Researcher: The target is a TonB family protein from Nitrospirota: MEDDDVDMLPEVHVHGLRLHAGQQRRPIPLRMPLPTIPPSLRGEPLDAWMRVRFLVKATGEATMVVLEPTDHRELTLAAVDVLERWTFLPQMDGDTPVDGELTVKIHFRTP

The starting nanobody, numbered sequentially, is: QVQLVESGGGLVQAGGSLRLSCAASGSIFNIVIMGWYRQAPGKERELVAAIYRDGDTYYADSVKGRFTISRDNAKNTVYLQMNSLKPEDTAVYYCNFKKRDEDSNIISSKHYWGKGTPVTVSS

The predicted pose of the binder on its target:
Amino acid sequence: MEDDDVDMLPEVHVHGLRLHAGQQRRPIPLRMPLPTIPPSLRGEPLDAWMRVRFLVKATGEATMVVLEPTDHRELTLAAVDVLERWTFLPQMDGDTPVDGELTVKIHFRTP
Amino acid sequence: QVQLVESGGGLVQAGGSLRLSCAASGSIFNIVIMGWYRQAPGKERELVAAIYRDGDTYYADSVKGRFTISRDNAKNTVYLQMNSLKPEDTAVYYCNFKKRDEDSNIISSKHYWGKGTPVTVSS
Repeated sequence: MEDDDVDMLPEVHVHGLRLHAGQQRRPIPLRMPLPTIPPSLRGEPLDAWMRVRFLVKATGEATMVVLEPTDHRELTLAAVDVLERWTFLPQMDGDTPVDGELTVKIHFRTP
Repeated sequence: QVQLVESGGGLVQAGGSLRLSCAASGSIFNIVIMGWYRQAPGKERELVAAIYRDGDTYYADSVKGRFTISRDNAKNTVYLQMNSLKPEDTAVYYCNFKKRDEDSNIISSKHYWGKGTPVTVSS
């Protein structure tokens, strides 16, 4: 099984995005700004992650749900502020847009 | 309940300007994104512009430099100033507010939509 790898900043990694050839496309991010770590958390080592699900309607409208927050509420909220800005192409069934979902894991790590 | 009412649409000649307004009423706390979408006949609805809680903005490439989104938090109103209008801007424009629910251990969001205001740009 191939793990989906992600676009990277030195301290923020997103997992669960994949590019596969096939008949059906999952929702595809069009604009996906990455969260930054709040200044209050930069003075100490950080190793945290969160998991979010995007519900993407056939229209492209997206909502998100945090499935597993980080153990730092300030980090979770700062991340949500940015993740809510993501836009998507909808999932396709042939040429027809359909409702779909995309689950991603975001890992925050400072040395 | 959040109700959104758009205004300011209409018929305008190419090169002209319109200003759309969207007033929100009801329980409007925790609105994190205010924006405008449009849908032309036979096409999918598309995001045109958004303004975020921190004041940052987003514009679709097709409208950059011509459209400006702004807000008045005291009036719970978002505006779209549309300048240098082109026939391809013809669409029904929809106001959209995204509200975040931050209760307890669940953080989720929900969209609220206006009924739309038609804009026609004649050549």

Modeller: Every structure and binding outcome here is a computed prediction, with no measurement behind it.

Researcher: The first candidate is Y52Q. What happens to binding?

Modeller: Decline, as predicted against the starting design, which remains the baseline. The binder's Y52, in CDR2, rests against R85 on a target helix. With glutamine, no reliable pose emerges. An aromatic ring offers arginine a broad face that a flexible amide probably cannot replace.

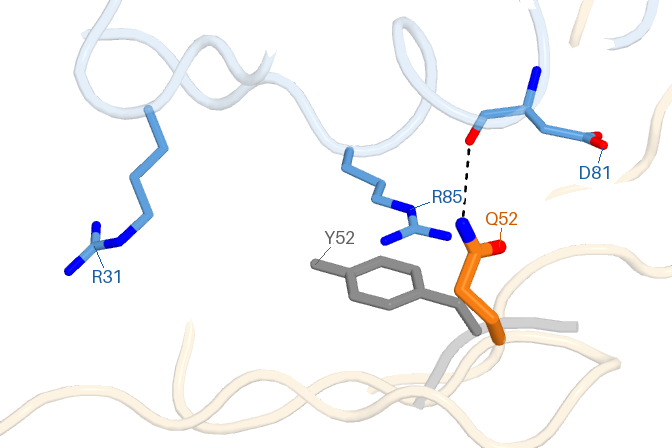
Y52Q near target R31, D81 and R85, with the old side chain gray, the new one orange and target residues blue. Throughout, dashed lines are the polar contacts of just the one model drawn; only those that persist from model to model count as bonds in the text.

Researcher: Does D56Q cost us any binding?

Modeller: Yes, predicted binding drops. D56, also in CDR2, forms a salt bridge with the target's R85. Glutamine removes the negative charge, which may be why the variant's placement becomes uncertain.

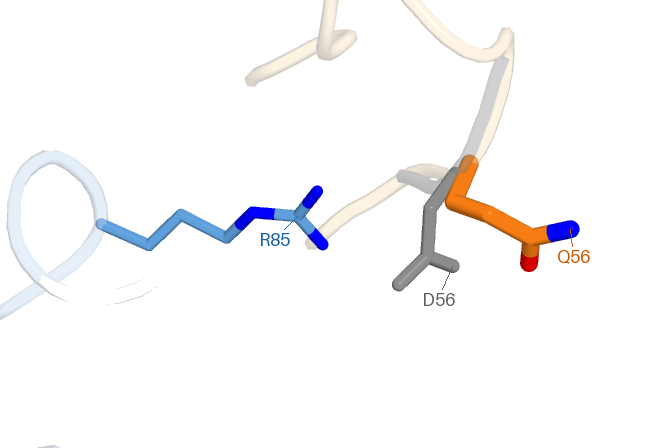
D56Q laid onto the earlier pose, beside target R85.

Researcher: Where does S108E rank against the baseline?

Modeller: Below it in predicted binding. S108, in CDR3, lies against V65 on a target strand, and the variant has no dependable pose. A longer, charged side chain may be a poor neighbour for that hydrophobic valine.

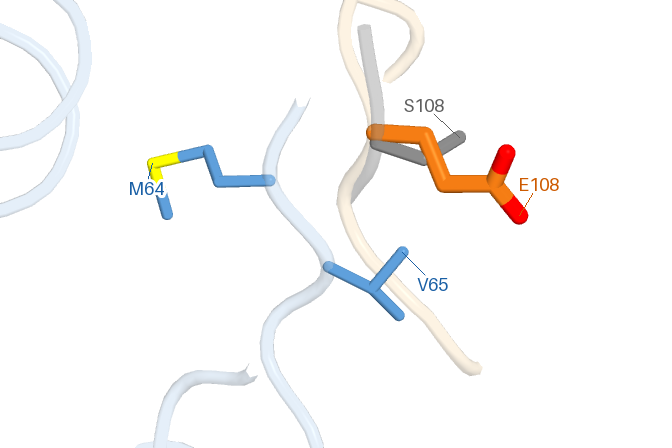
S108E with target M64 and V65.

Researcher: Which binds more strongly, S109R or the baseline?

Modeller: The baseline is predicted to. S109, in CDR3, hydrogen-bonds to the backbone of the target's M64, including a backbone-to-backbone link. Arginine leaves the docking unresolved, perhaps because it is too large to sit so close to the strand.

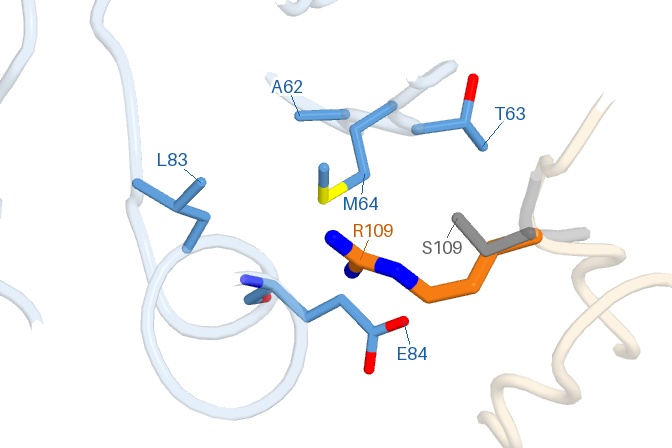
S109R laid onto the earlier pose, among target A62, T63, M64, L83 and E84.

Researcher: I'm worried S104E might wreck binding. Should I be?

Modeller: No, it is expected to enhance it. S104, in CDR3, has no consistent contact with the target, while glutamate just grazes the target's R73. Attraction between opposite charges could help, though so faint a contact explains little. S104E joins the baseline.

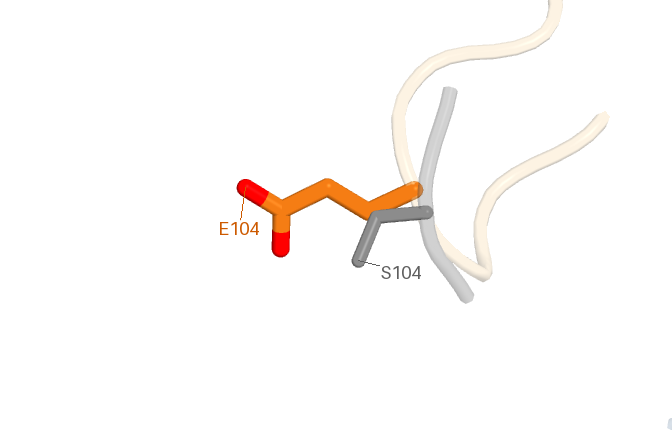
S104E, with no target residue close enough to be drawn.

Researcher: How would you sum up the effect of D54Q?

Modeller: A steep predicted decline. The binder's D54 is another CDR2 aspartate salt-bridged to the target's R85. Glutamine is neutral and longer, and the complex cannot be placed with confidence. Losing the charge pair is the likely cause.

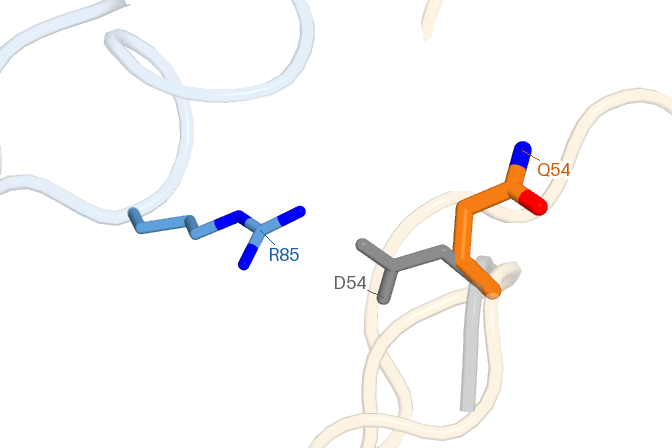
D54Q laid onto the earlier pose, beside target R85.

Researcher: Is there a binding cost to Y52D?

Modeller: Yes, a large predicted one. The tyrosine's contact with the target's R85 gives way to an uncertain pose. Aspartate might seem a natural partner for arginine, but it is short and would crowd the binder's D54 and D56 with more negative charge. Like glutamine, it also lacks the ring.

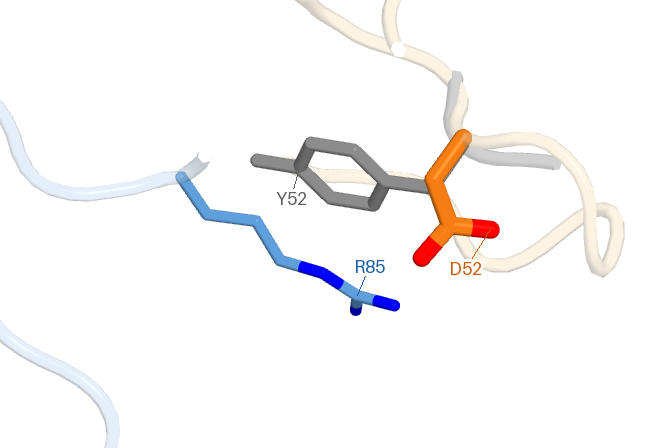
Y52D laid onto the earlier pose, beside target R85.

Researcher: How should D54G be ranked against the baseline?

Modeller: Far below it in modelled binding. Glycine removes the side chain that pairs with the target's R85, and no convincing pose remains. It may also loosen the loop, but what it shares with glutamine is the missing charge.

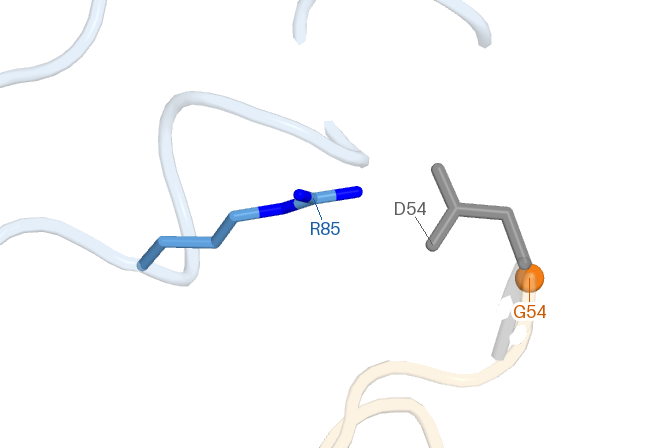
D54G laid onto the earlier pose, beside target R85.

Researcher: Between S109F and the baseline, which is the stronger binder?

Modeller: The baseline, by a wide predicted margin. Serine hydrogen-bonds to the target's M64 backbone, whereas phenylalanine yields no trustworthy arrangement. Arginine and phenylalanine differ chemically but are both bulky, which suggests that room here is limited.

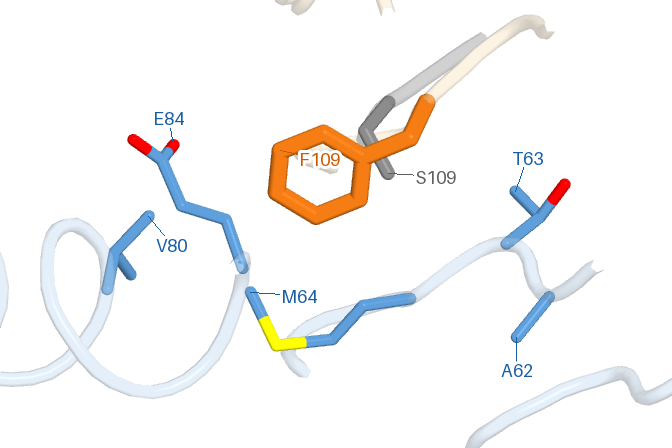
S109F among target A62, T63, M64, V80 and E84.

Researcher: Should I worry about I33R?

Modeller: Yes, binding is predicted to worsen sharply. In the baseline, I33 of CDR1 nestles against the target's E84 and R85. With arginine, the docking is uncertain. It could in principle pair with E84, but it also puts a long, positive side chain beside R85, where compact hydrophobic contact seems to fit better.

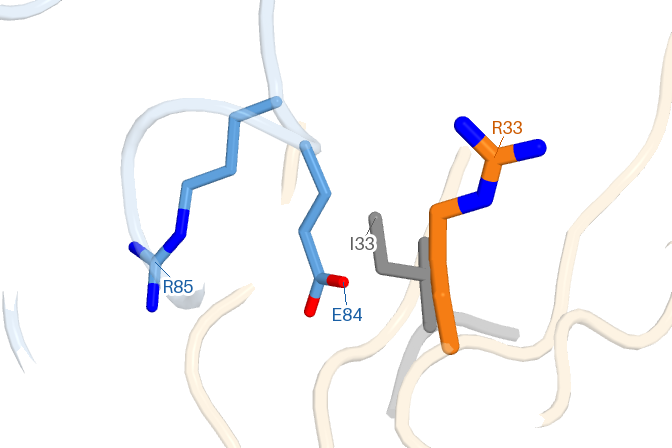
I33R with target E84 and R85.

Researcher: What is the short verdict on Y52Q, now that S104E is present?

Modeller: A large predicted decline. Tyrosine still leans on the target's R85 in the baseline, and glutamine again gives no reliable pose. The mutation in CDR3 apparently cannot make up for losing the ring.

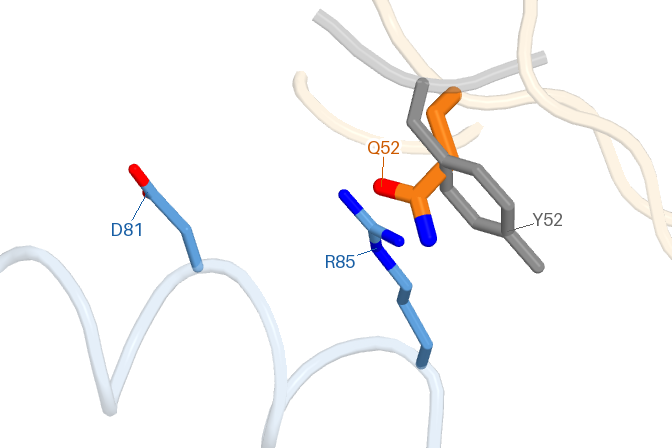
Y52Q with target D81 and R85.

Researcher: Does S109V cost us anything?

Modeller: No, it gains predicted binding. Valine keeps the backbone-to-backbone hydrogen bond with the target's M64. It gives up serine's other bond to that backbone, but makes side-chain contact with M64 and E84, and the binder's H111 now also touches the target's A62. Small and branched, valine favors a strand shape and probably fills a space too tight for arginine or phenylalanine. The baseline becomes S104E+S109V.

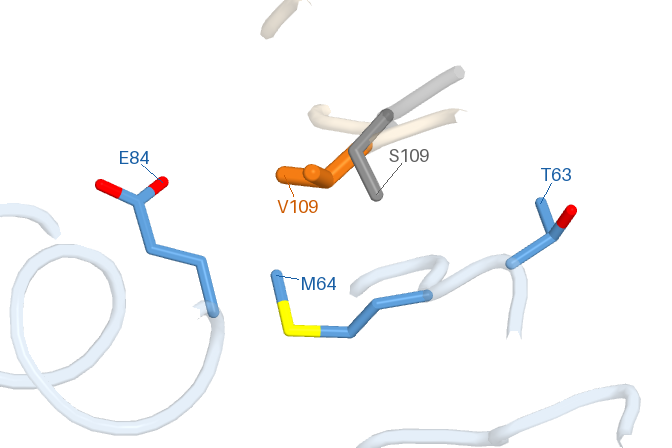
S109V with target T63, M64 and E84.

Researcher: Where would you place V32N relative to that baseline?

Modeller: Far beneath it, by prediction. V32, in CDR1, sits against the target's E84, and asparagine leaves the binding position in doubt. A polar amide may be a poor substitute for that nonpolar contact, or it may alter the loop's shape.

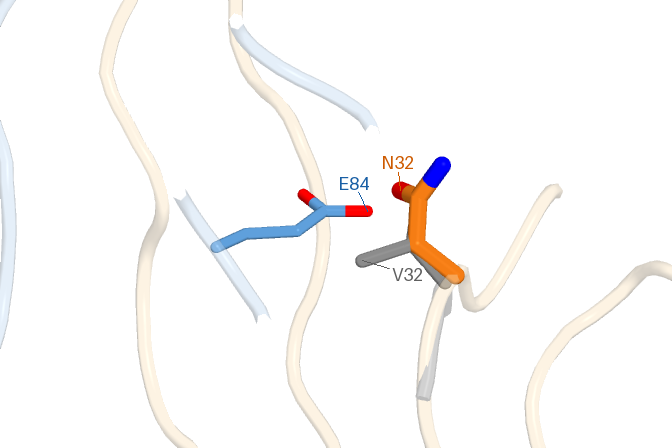
V32N beside target E84.

Researcher: Rank H111N against the baseline. Which binds more strongly?

Modeller: The variant appears stronger in the predictions. H111, in CDR3, touches the target's E61 and A62 and hydrogen-bonds to the A62 backbone. Asparagine keeps that bond and the E61 contact, but loses the other contact with A62. The binder's K98 also loses its hydrogen bond to the target's E84 backbone. A smaller polar group may fit more comfortably, but the contacts do not explain the gain. H111N is carried forward.

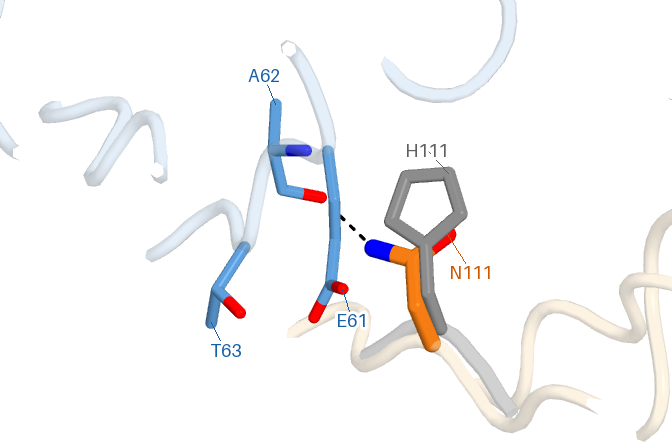
H111N with target E61, A62 and T63.

Researcher: Could D54N wreck binding?

Modeller: Yes, it is predicted to weaken it greatly. Aspartate's salt bridge to the target's R85 disappears, and asparagine finds no lasting contact. The pose shifts, and the binder's D56 loses its own bridge to R85. Since asparagine is nearly aspartate's shape, this is the clearest sign that the charge matters, consistent with glutamine and glycine.

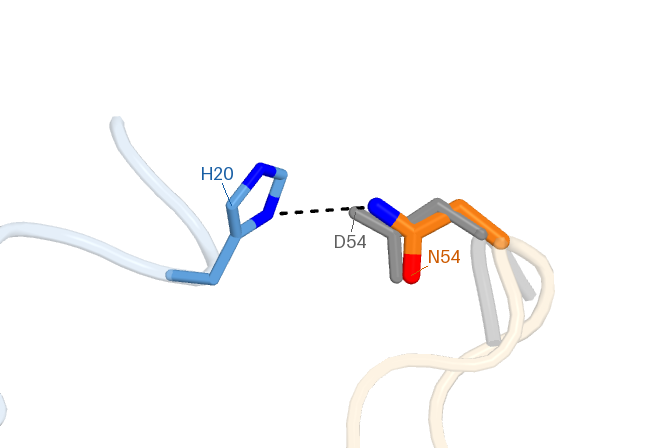
D54N near target H20, with the old binder laid onto the new pose.

Researcher: And I106F?

Modeller: Decline, according to the prediction. I106, in CDR3, brushes the target's V65 and V66, while phenylalanine only skims V65. The binder's D103 gains a backbone hydrogen bond to the target's R73, yet the candidate still ranks lower. The ring may suit the loop less well, though these light contacts leave the cause unclear.

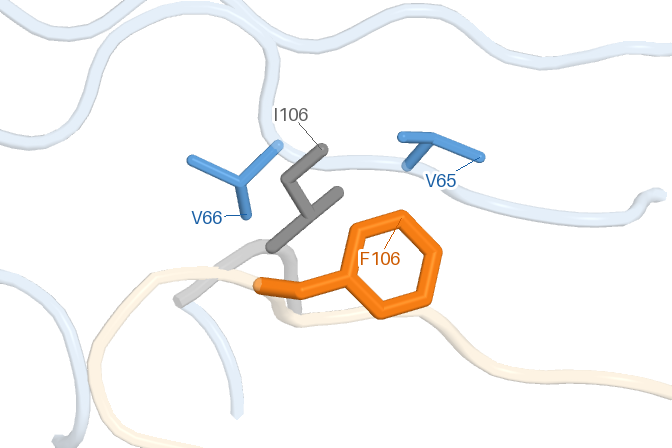
I106F with target V65 and V66.

Researcher: Which design comes out best overall?

Modeller: S104E+S109V+H111N, which has a confidently modelled interface and ranks far above the start in predicted binding: QVQLVESGGGLVQAGGSLRLSCAASGSIFNIVIMGWYRQAPGKERELVAAIYRDGDTYYADSVKGRFTISRDNAKNTVYLQMNSLKPEDTAVYYCNFKKRDEDENIISVKNYWGKGTPVTVSS

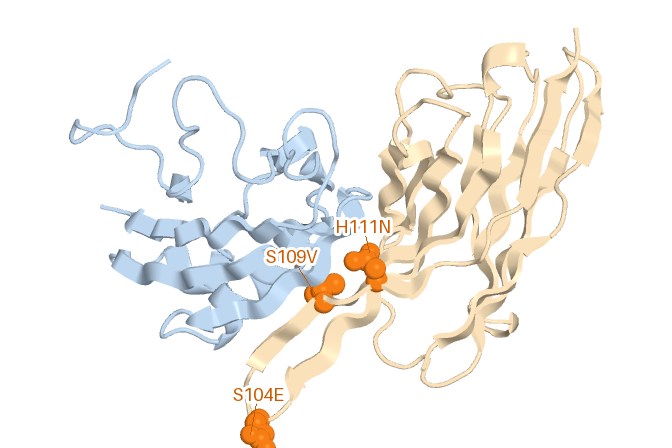
The final complex, with the target pale blue, the binder pale orange and the side chains that differ from the start as orange spheres.

Researcher: What does this target want from a binder?

Modeller: The predictions favor surrounding the target's R85 with aspartates at binder positions 54 and 56 and tyrosine at 52. Nearby, they favor compact hydrophobic residues, with V32 against the target's E84 and I33 against E84 and R85.

Along the target's strand, they favor a close-fitting CDR3. The binder's I107 and V109 pair backbones with the target's V66 and M64, with a small serine at 108 and a small branched hydrophobe at 109. Asparagine at 111 supplies a hydrogen bond to the target's A62 backbone, and glutamate is preferred over serine at 104, near the target's R73.

Other modelled contacts go untested by mutation. The binder's R100 forms salt bridges with the target's D81 and E84, and its E102 with R73, while its Y58 meets the target's R31 and its W113 meets E61.

The predictions argue against neutralizing either CDR2 aspartate, trading the ring at 52 for a smaller polar group, placing asparagine at 32, arginine at 33 or glutamate at 108, and adding bulk at 106 or 109.